# Editing a minibinder against a DUF433 protein

The starting design is a 94-residue, four-helix minibinder. Its second and third helices lie against a helical stretch of the target, a DUF433 domain-containing protein from Chloroflexota (possibly just one domain), while its loops reach a neighboring patch of loops and strands.

Target: MGASTMLGMPAAVDVPLRTEDGVIRVGRSRVTLDAVIADFHGGASPEEIARHYSALHVSDVYLVIGYYLRNQADIDAYIDAQERLAADARRRYEADHPNDPLRERLIAALAEKRNPGG

Starting design: MTLEELKELIKELLEVAAEYPPGPGNFIVNKFKDIMSLLLEVLEAGHDEETIRQILQEAKDWLEKNIPYFGKAHSDVKEKAEEVLKGIKEYLAQ

The two are predicted to dock like this:
Amino acid sequence: MGASTMLGMPAAVDVPLRTEDGVIRVGRSRVTLDAVIADFHGGASPEEIARHYSALHVSDVYLVIGYYLRNQADIDAYIDAQERLAADARRRYEADHPNDPLRERLIAALAEKRNPGG
Amino acid sequence: MTLEELKELIKELLEVAAEYPPGPGNFIVNKFKDIMSLLLEVLEAGHDEETIRQILQEAKDWLEKNIPYFGKAHSDVKEKAEEVLKGIKEYLAQ
């Protein structure tokens, strides 16, 4: 089988994205598409992104970014929707939790053990 | 439920939560990582039983209030948090 068979290998590469419950993740990791794209927009190289998210293979990062560049409108819309959901969830949380008394309690309890000489 | 078993449940939660990078979409996971790591430190600090039980009552109340804020993207962390809550309830019941 000649060069045509080698060039005829699937041109469609599976993009390493999977969707679970409306959330798109990269490879077999918990890292989300929006996290990778946020780093990309911040100027990170695929190698820097793979160092930042140790669960990612750098080849998957390159494939995801390539896919993004060919599908920006759809993926930007998805990311905007995810950011809106996260902002709504955070706003609801902050409305219900105007302070963090447990955190303050825990810090005080640790300080008690660090100040034995009183 | 022993205090050592409870500490192990908290460590298991922290291990699962560590798979989530920082970022606004993971704010609830980050909140749990912060609080649970502080709780673990406090439980290791050598406080007496009365103090530990008071802190665990406050942690129980915090967990009950905060667990419902997990979304579907963080179901694995939610399950571990529910295990910690159950463990705290068992500890306090004895």
């Amino acid at each position: 089988m000649g060069a045509s068979t080698m060039l005829g290998m699937p041109a469609a590469v599976d993009v390493p994205l999977r969707t679970e419950d409306g959330v798109i993740r990269v490879g077999r990791s918990r890292v989300t598409l929006d996290a990778v794209i946020a780093d990309f927009h911040g100027g990170a190289s695929p190698e820097e992104i793979a160092r930042h998210y140790s669960a990612l293979h750098v080849s998957d990062v390159y494939l995801v970014i390539g896919y993004y560049l060919r599908n920006q409108a759809d993926i930007d819309a998805y990311i905007d929707a995810q950011e809106r959901l996260a902002a709504d969830a955070r706003r609801r949380y902050e409305a219900d939790h105007p302070n963090d008394p447990l955190r303050e309690r825990l810090i005080a309890a640790l300080a008690e053990k660090r100040n034995p000489g009183g | 439920m022993t205090l050592e078993e409870l500490k192990e449940l908290i460590k298991e939660l922290l291990e699962v939560a560590a798979e989530y990078p920082p970022g606004p979409g993971n704010f609830i996971v980050n909140k749990f990582k912060d609080i649970m790591s502080l709780l673990l430190e406090v439980l290791e600090a050598g406080h007496d039983e009365e103090t530990i039980r008071q802190i665990l009552q406050e942690a129980k109340d915090w967990l009950e209030k905060n667990i419902p804020y997990f979304g579907k993207a963080h179901s694995d962390v939610k399950e571990k948090a529910e295990e910690v809550l159950k463990g705290i309830k068992e500890y306090l019941a004895q």

All structures and binding outcomes here are computed, and none has been measured. Each candidate is compared with the reference, the best design so far. Residues belong to the binder unless marked as the target's.

## Lys31Gly, Leu38Val, Thr51Arg, Glu58Asp

Q: Lys31 contacts target Tyr93 and Asp100, and Leu38 target Arg103 and Leu106. Glu58 pairs with target Arg105, which Thr51 grazes. What do these edits do?

A: Predicted binding is reduced. Arg51 pairs with target Glu112 and Asp58 keeps its salt bridge, but Gly31 loses contact and Val38 keeps only target Leu106. Shorter side chains probably cover the helix less well.

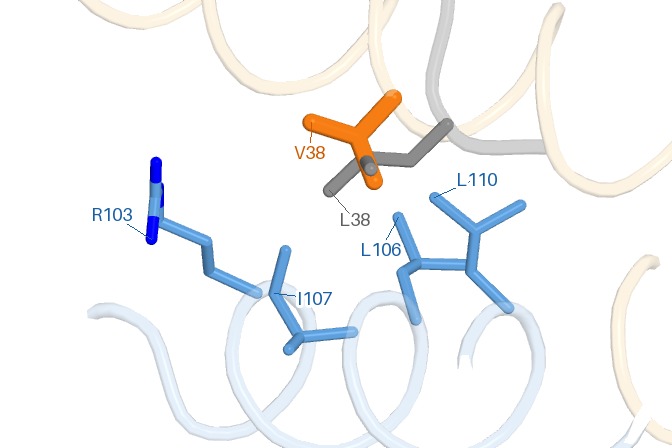
Leu38Val near target Arg103 and Leu106, with the old side chain gray, the new one orange and target residues blue. Only one of the repeated predictions is pictured each time, with dashes for its possible hydrogen bonds; only those that persist from model to model count as bonds in the text.

## Tyr20Arg, Glu41Pro

Q: Tyr20 rests on target Arg30; Glu41 touches target Leu110 and pairs with target Arg114. How does this candidate fare?

A: Predicted binding is essentially unchanged. Arg20 approaches the like-charged target Arg25, and Pro41 retains only target Leu110, suggesting the salt bridge is dispensable.

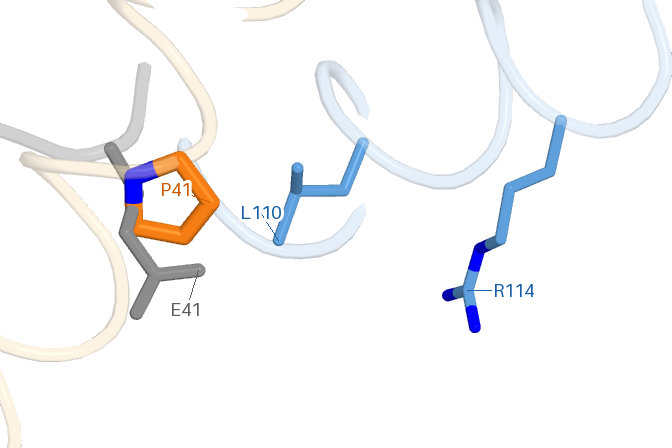
Glu41Pro beside target Leu110 and Arg114.

## Glu41Pro, Tyr69His

Q: Tyr69 lies against target Tyr93, Asp96 and His97, hydrogen-bonding to the aspartate. What if it changes along with Glu41, the partner of target Arg114?

A: Predicted binding stays about level. Pro41 again drops the salt bridge. His69 loses the hydrogen bond but touches the same residues, so ring packing may matter more.

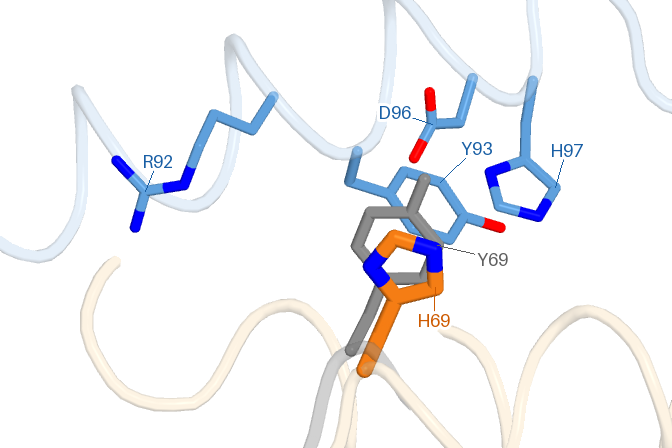
Tyr69His among target Tyr93, Asp96 and His97.

## Gly46Phe, Lys72Arg

Q: Gly46's backbone hydrogen-bonds to target Lys113, and Lys72 touches target Asp21. What do larger residues bring?

A: They leave predicted binding much the same. Arg72 keeps its contact. Phe46 meets target Ala109 and Lys113, but Val42 and Ala45 lose contacts there, perhaps an even trade.

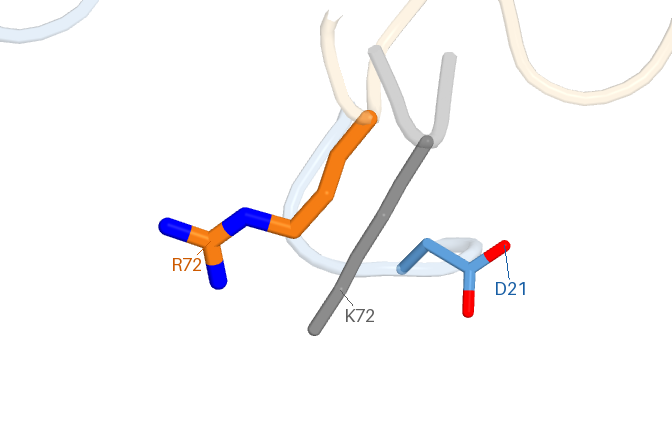
Lys72Arg beside target Asp21.

## Glu58Asp, Tyr69Thr

Q: Glu58 pairs with target Arg105, and Tyr69 covers target Tyr93, Asp96 and His97. What happens when both shrink?

A: Predicted binding is reduced. Asp58 keeps the salt bridge without the packing, and Thr69 makes no lasting contact. Either loss of reach could be responsible.

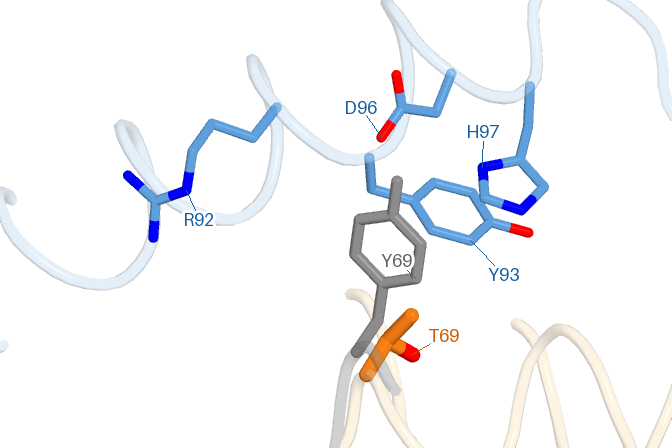
Tyr69Thr near target Tyr93, Asp96 and His97.

## Pro21Glu, Gly25Leu, Ile35Thr, Gln54Glu

Q: Pro21 touches target Tyr53, and Ile35 target Leu102 and Arg103. Gly25 and Gln54 only brush target Ala86 and Arg105, respectively. What follows?

A: Predicted binding is greatly improved, and this candidate becomes the reference. Glu21 hydrogen-bonds to target Thr32 and nestles against target Ala35 and Tyr53. Leu25 reaches target Thr32, Asp34 and Gln82. Glu54 pairs with target Arg105, while Thr35 keeps only target Leu102. A better-anchored loop and the added charge pair plausibly help, though no edit is isolated.

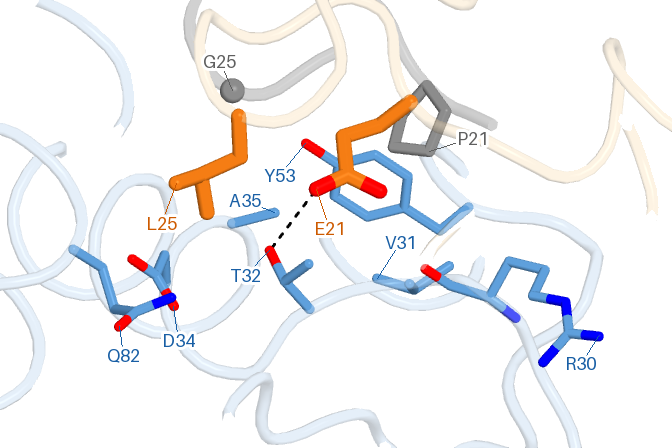
Pro21Glu and Gly25Leu around target Thr32, Asp34, Ala35, Tyr53 and Gln82.

## His47Phe, Asp76Glu

Q: His47 touches target Lys113 and Ala109, hydrogen-bonding to the latter's backbone; Asp76 pairs with target Arg30. What is the effect?

A: Predicted binding is improved, and both edits carry forward. Phe47 keeps the packing without the hydrogen bond, and Glu76 keeps the salt bridge. A nonpolar ring may suit the alanine and the lysine's hydrocarbon stem, or the longer acid may pair more comfortably.

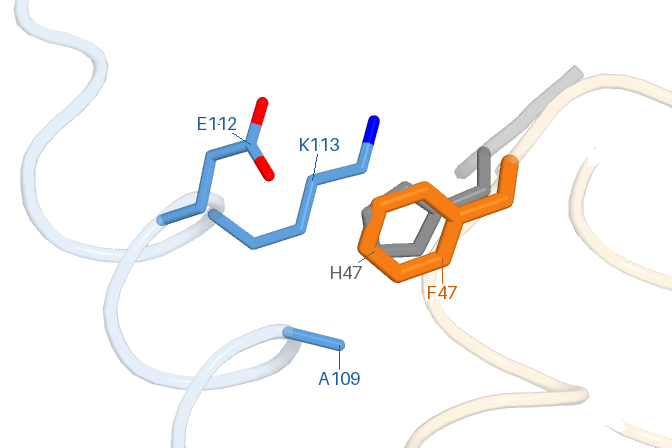
His47Phe beside target Ala109 and Lys113.

## Phe47Tyr, Tyr69Arg

Q: Phe47 rests on target Ala109 and Lys113, and Tyr69 on target Tyr93, Asp96 and His97. How do these replacements compare?

A: Predicted binding is sharply reduced. Tyr47 adds hydrogen bonds to target Ala109 and Glu112. Arg69 pairs with target Asp96 but gives up the ring packing and nears target Arg92, where repulsion may contribute.

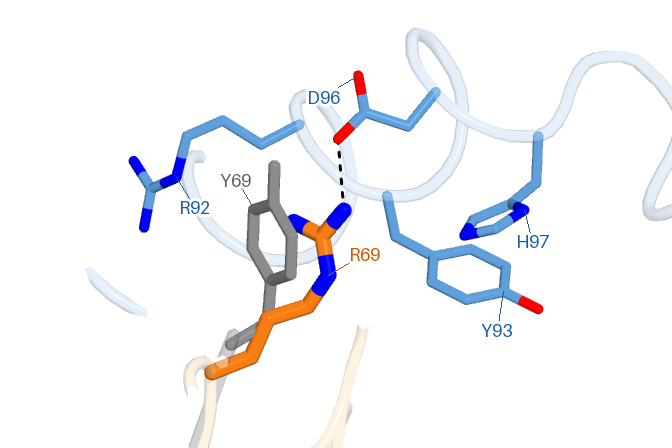
Tyr69Arg near target Arg92 and Asp96.

## Asn30Asp, Ala73Pro

Q: Asn30 has no lasting target contact; Ala73 touches target Val23 and makes a backbone hydrogen bond to target Arg25. What results?

A: Predicted binding is improved, making this the new reference. Pro73 loses the hydrogen bond but touches both target Asp21 and Val23, and may stiffen its loop. Asp30 stays out of contact, though an indirect effect is possible.

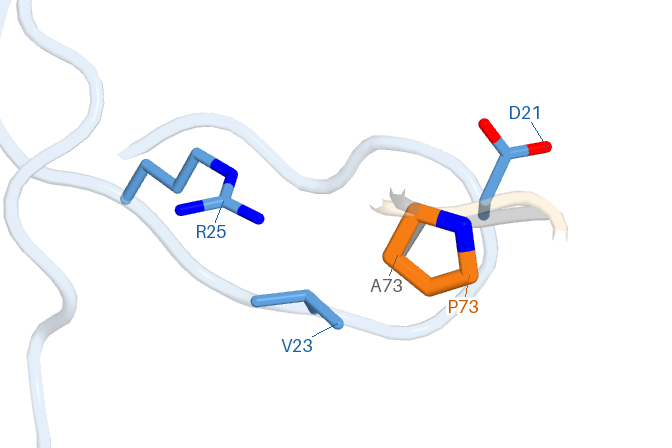
Ala73Pro beside target Asp21, Val23 and Arg25.

## Trp62Phe, Lys65Glu

Q: Trp62 touches target Leu102 and hydrogen-bonds to target Asp100; Lys65 has a backbone hydrogen bond with target His97. How does this pair do?

A: Predicted binding is reduced. Glu65 still engages target His97, but Phe62, lacking the indole NH, keeps only target Leu102. That lost bond, or added negative charge near the target's aspartates, may explain it.

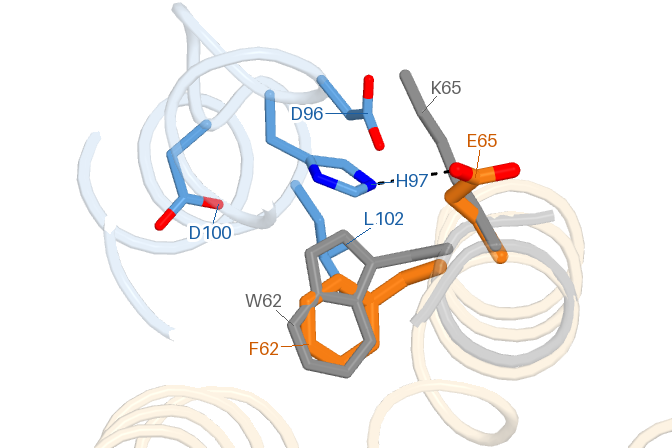
Trp62Phe and Lys65Glu near target His97, Asp100 and Leu102.

## Glu21Gln, Val42Ile, Phe47Tyr, Glu58Asp

Q: Glu21 hydrogen-bonds to target Thr32's side chain and backbone. Val42 touches target Leu106 and Leu110, Phe47 target Ala109 and Lys113, and Glu58 target Arg105. What do conservative edits do?

A: Together they leave predicted binding greatly reduced. Gln21 loses the backbone bond, Ile42 shifts off target Leu106, Tyr47 trades packing for a hydrogen bond at target Ala109, and Asp58 keeps only its salt bridge. Small losses probably accumulate.

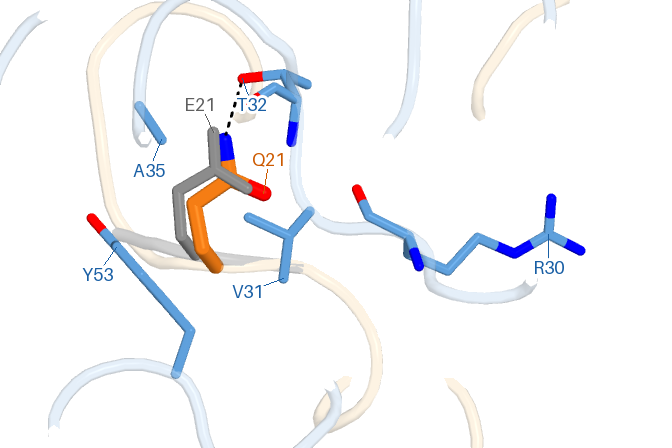
Glu21Gln beside target Thr32, Ala35 and Tyr53.

## Leu25Phe, Phe27Leu, Asp34Tyr, Pro73Ala

Q: Leu25 touches target Thr32, Asp34 and Gln82, and Phe27 target Arg90 and Tyr93. Binder Asp34 pairs with target Arg103; Pro73 meets target Asp21 and Val23. What happens?

A: Predicted binding is much reduced. Phe25 moves to target Glu83, Leu27 leaves target Tyr93, Tyr34 cannot form the salt bridge, and Ala73 loses contact. Glu21 also releases target Thr32, suggesting the loop is displaced.

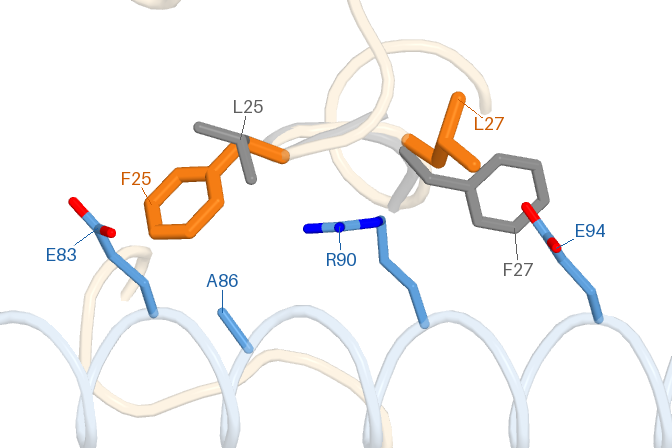
Leu25Phe and Phe27Leu near target Glu83 and Arg90, with the old binder overlaid on the new pose.

## Tyr20His, Glu21Arg, Leu25Val, Tyr69Phe

Q: Tyr20 touches target Arg30, Glu21 and Leu25 share target Thr32, and Tyr69 hydrogen-bonds to target Asp96. Where do these edits lead?

A: Predicted binding is again greatly reduced. His20 loses contact, Arg21 turns to target Asp39 and His52, and Val25 to target Glu83. Phe69 keeps its ring packing without the hydrogen bond, so the rearranged loop seems the likelier cause.

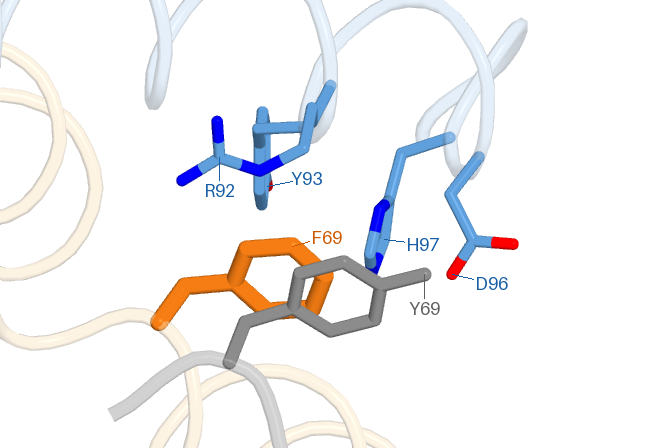
Tyr69Phe among target Arg92, Tyr93, Asp96 and His97.

## Tyr20Phe, Val42Ile, Glu54Arg, Ile55Val

Q: Tyr20 touches target Arg30, Val42 target Leu106 and Leu110, and both Glu54 and Ile55 target Arg105. How does this set fare?

A: It leaves predicted binding sharply reduced. Phe20 and Ile42 keep their partners, but Arg54 and Val55 both leave target Arg105. Losing that charge pair and packing is a plausible cause.

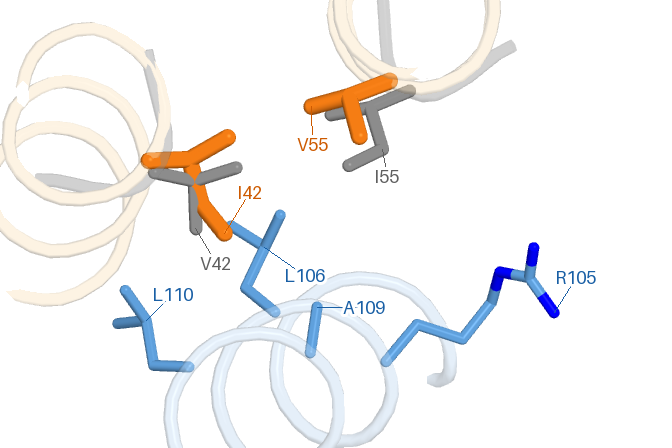
Val42Ile and Ile55Val near target Arg105, Leu106 and Leu110.

## Lys31Arg, Asp34Asn, Ile55Leu, Asn66Glu

Q: Lys31 and Asn66 contact target Tyr93, binder Asp34 pairs with target Arg103, and Ile55 touches target Arg105. What is the outcome?

A: Predicted binding is reduced. Arg31 adds bonds to target Tyr93 and Asp100, Glu66 adds one to target His97, and Leu55 keeps its contact. However, Asn34 disengages, and Trp62 and Lys65 lose hydrogen bonds, which may outweigh the gains.

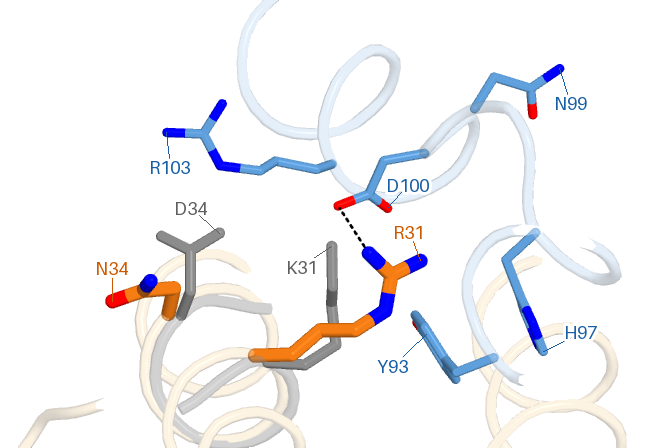
Lys31Arg and Asp34Asn near target Tyr93, Asp100 and Arg103.

## Ala45Asn, Pro73Leu

Q: Ala45 skims target Leu110 and Lys113; Pro73 sits against target Asp21 and Val23. What do bigger side chains do?

A: Predicted binding is greatly reduced. Asn45 gains a backbone hydrogen bond with target Lys113, while Leu73 keeps only target Val23. These modest contact changes hardly explain the drop; lost loop rigidity might.

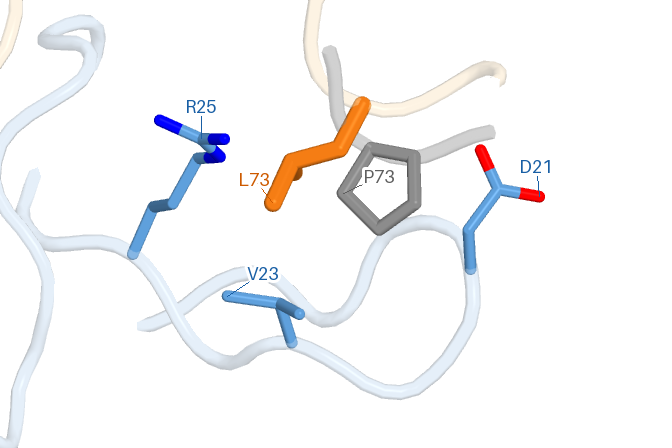
Pro73Leu beside target Asp21 and Val23.

## Glu21Met, Ala45Gln, Phe47Tyr, Glu54Arg

Q: Glu21 hydrogen-bonds to target Thr32, Ala45 and Phe47 lie by target Lys113, and Glu54 pairs with target Arg105. What comes of these edits?

A: Predicted binding is much reduced. Gln45 gains packing and Tyr47 a hydrogen bond, but Met21 leaves target Thr32 for target His52, and Arg54 faces the like-charged target Arg105. Removing both acids is probably costly.

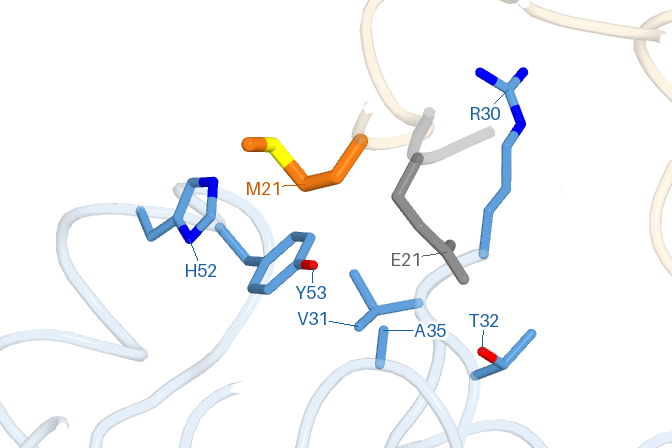
Glu21Met near target Thr32, His52 and Tyr53.

## What this target wants

The best design carries Pro21Glu, Gly25Leu, Asn30Asp, Ile35Thr, His47Phe, Gln54Glu, Ala73Pro and Asp76Glu. Its predicted binding is greatly improved over the start, with a confidently modelled interface.

Final design: MTLEELKELIKELLEVAAEYEPGPLNFIVDKFKDTMSLLLEVLEAGFDEETIREILQEAKDWLEKNIPYFGKPHSEVKEKAEEVLKGIKEYLAQ

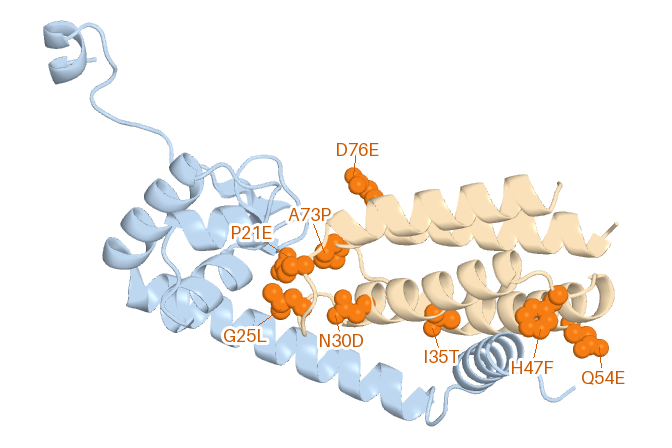
The final complex, with the target pale blue, the binder pale orange and changed side chains as orange spheres.

Because edits come in groups, preferences at single positions are inferences. In the loops, the predictions favor Glu21 and Leu25 at target Thr32, Phe47 at target Ala109 and Lys113, and Pro73 at target Asp21 and Val23.

Along the target's helices, they favor nonpolar Leu38, Leu39 and Val42 around target Leu106, Trp62 at target Asp100 and Leu102, and rings at positions 27 and 69 against target Tyr93. The target's arginines suit acids: Glu54 and Glu58 for its Arg105, binder Asp34 for its Arg103, and Glu76 for its Arg30. Glu41's salt bridge appears optional.

The predictions argue against positive charge at positions 21, 54 or 69, shortening Glu58, adding a hydroxyl to Phe47 and replacing Pro73. Extra hydrogen bonds alone are a poor guide, since several candidates gain them while predicted binding falls.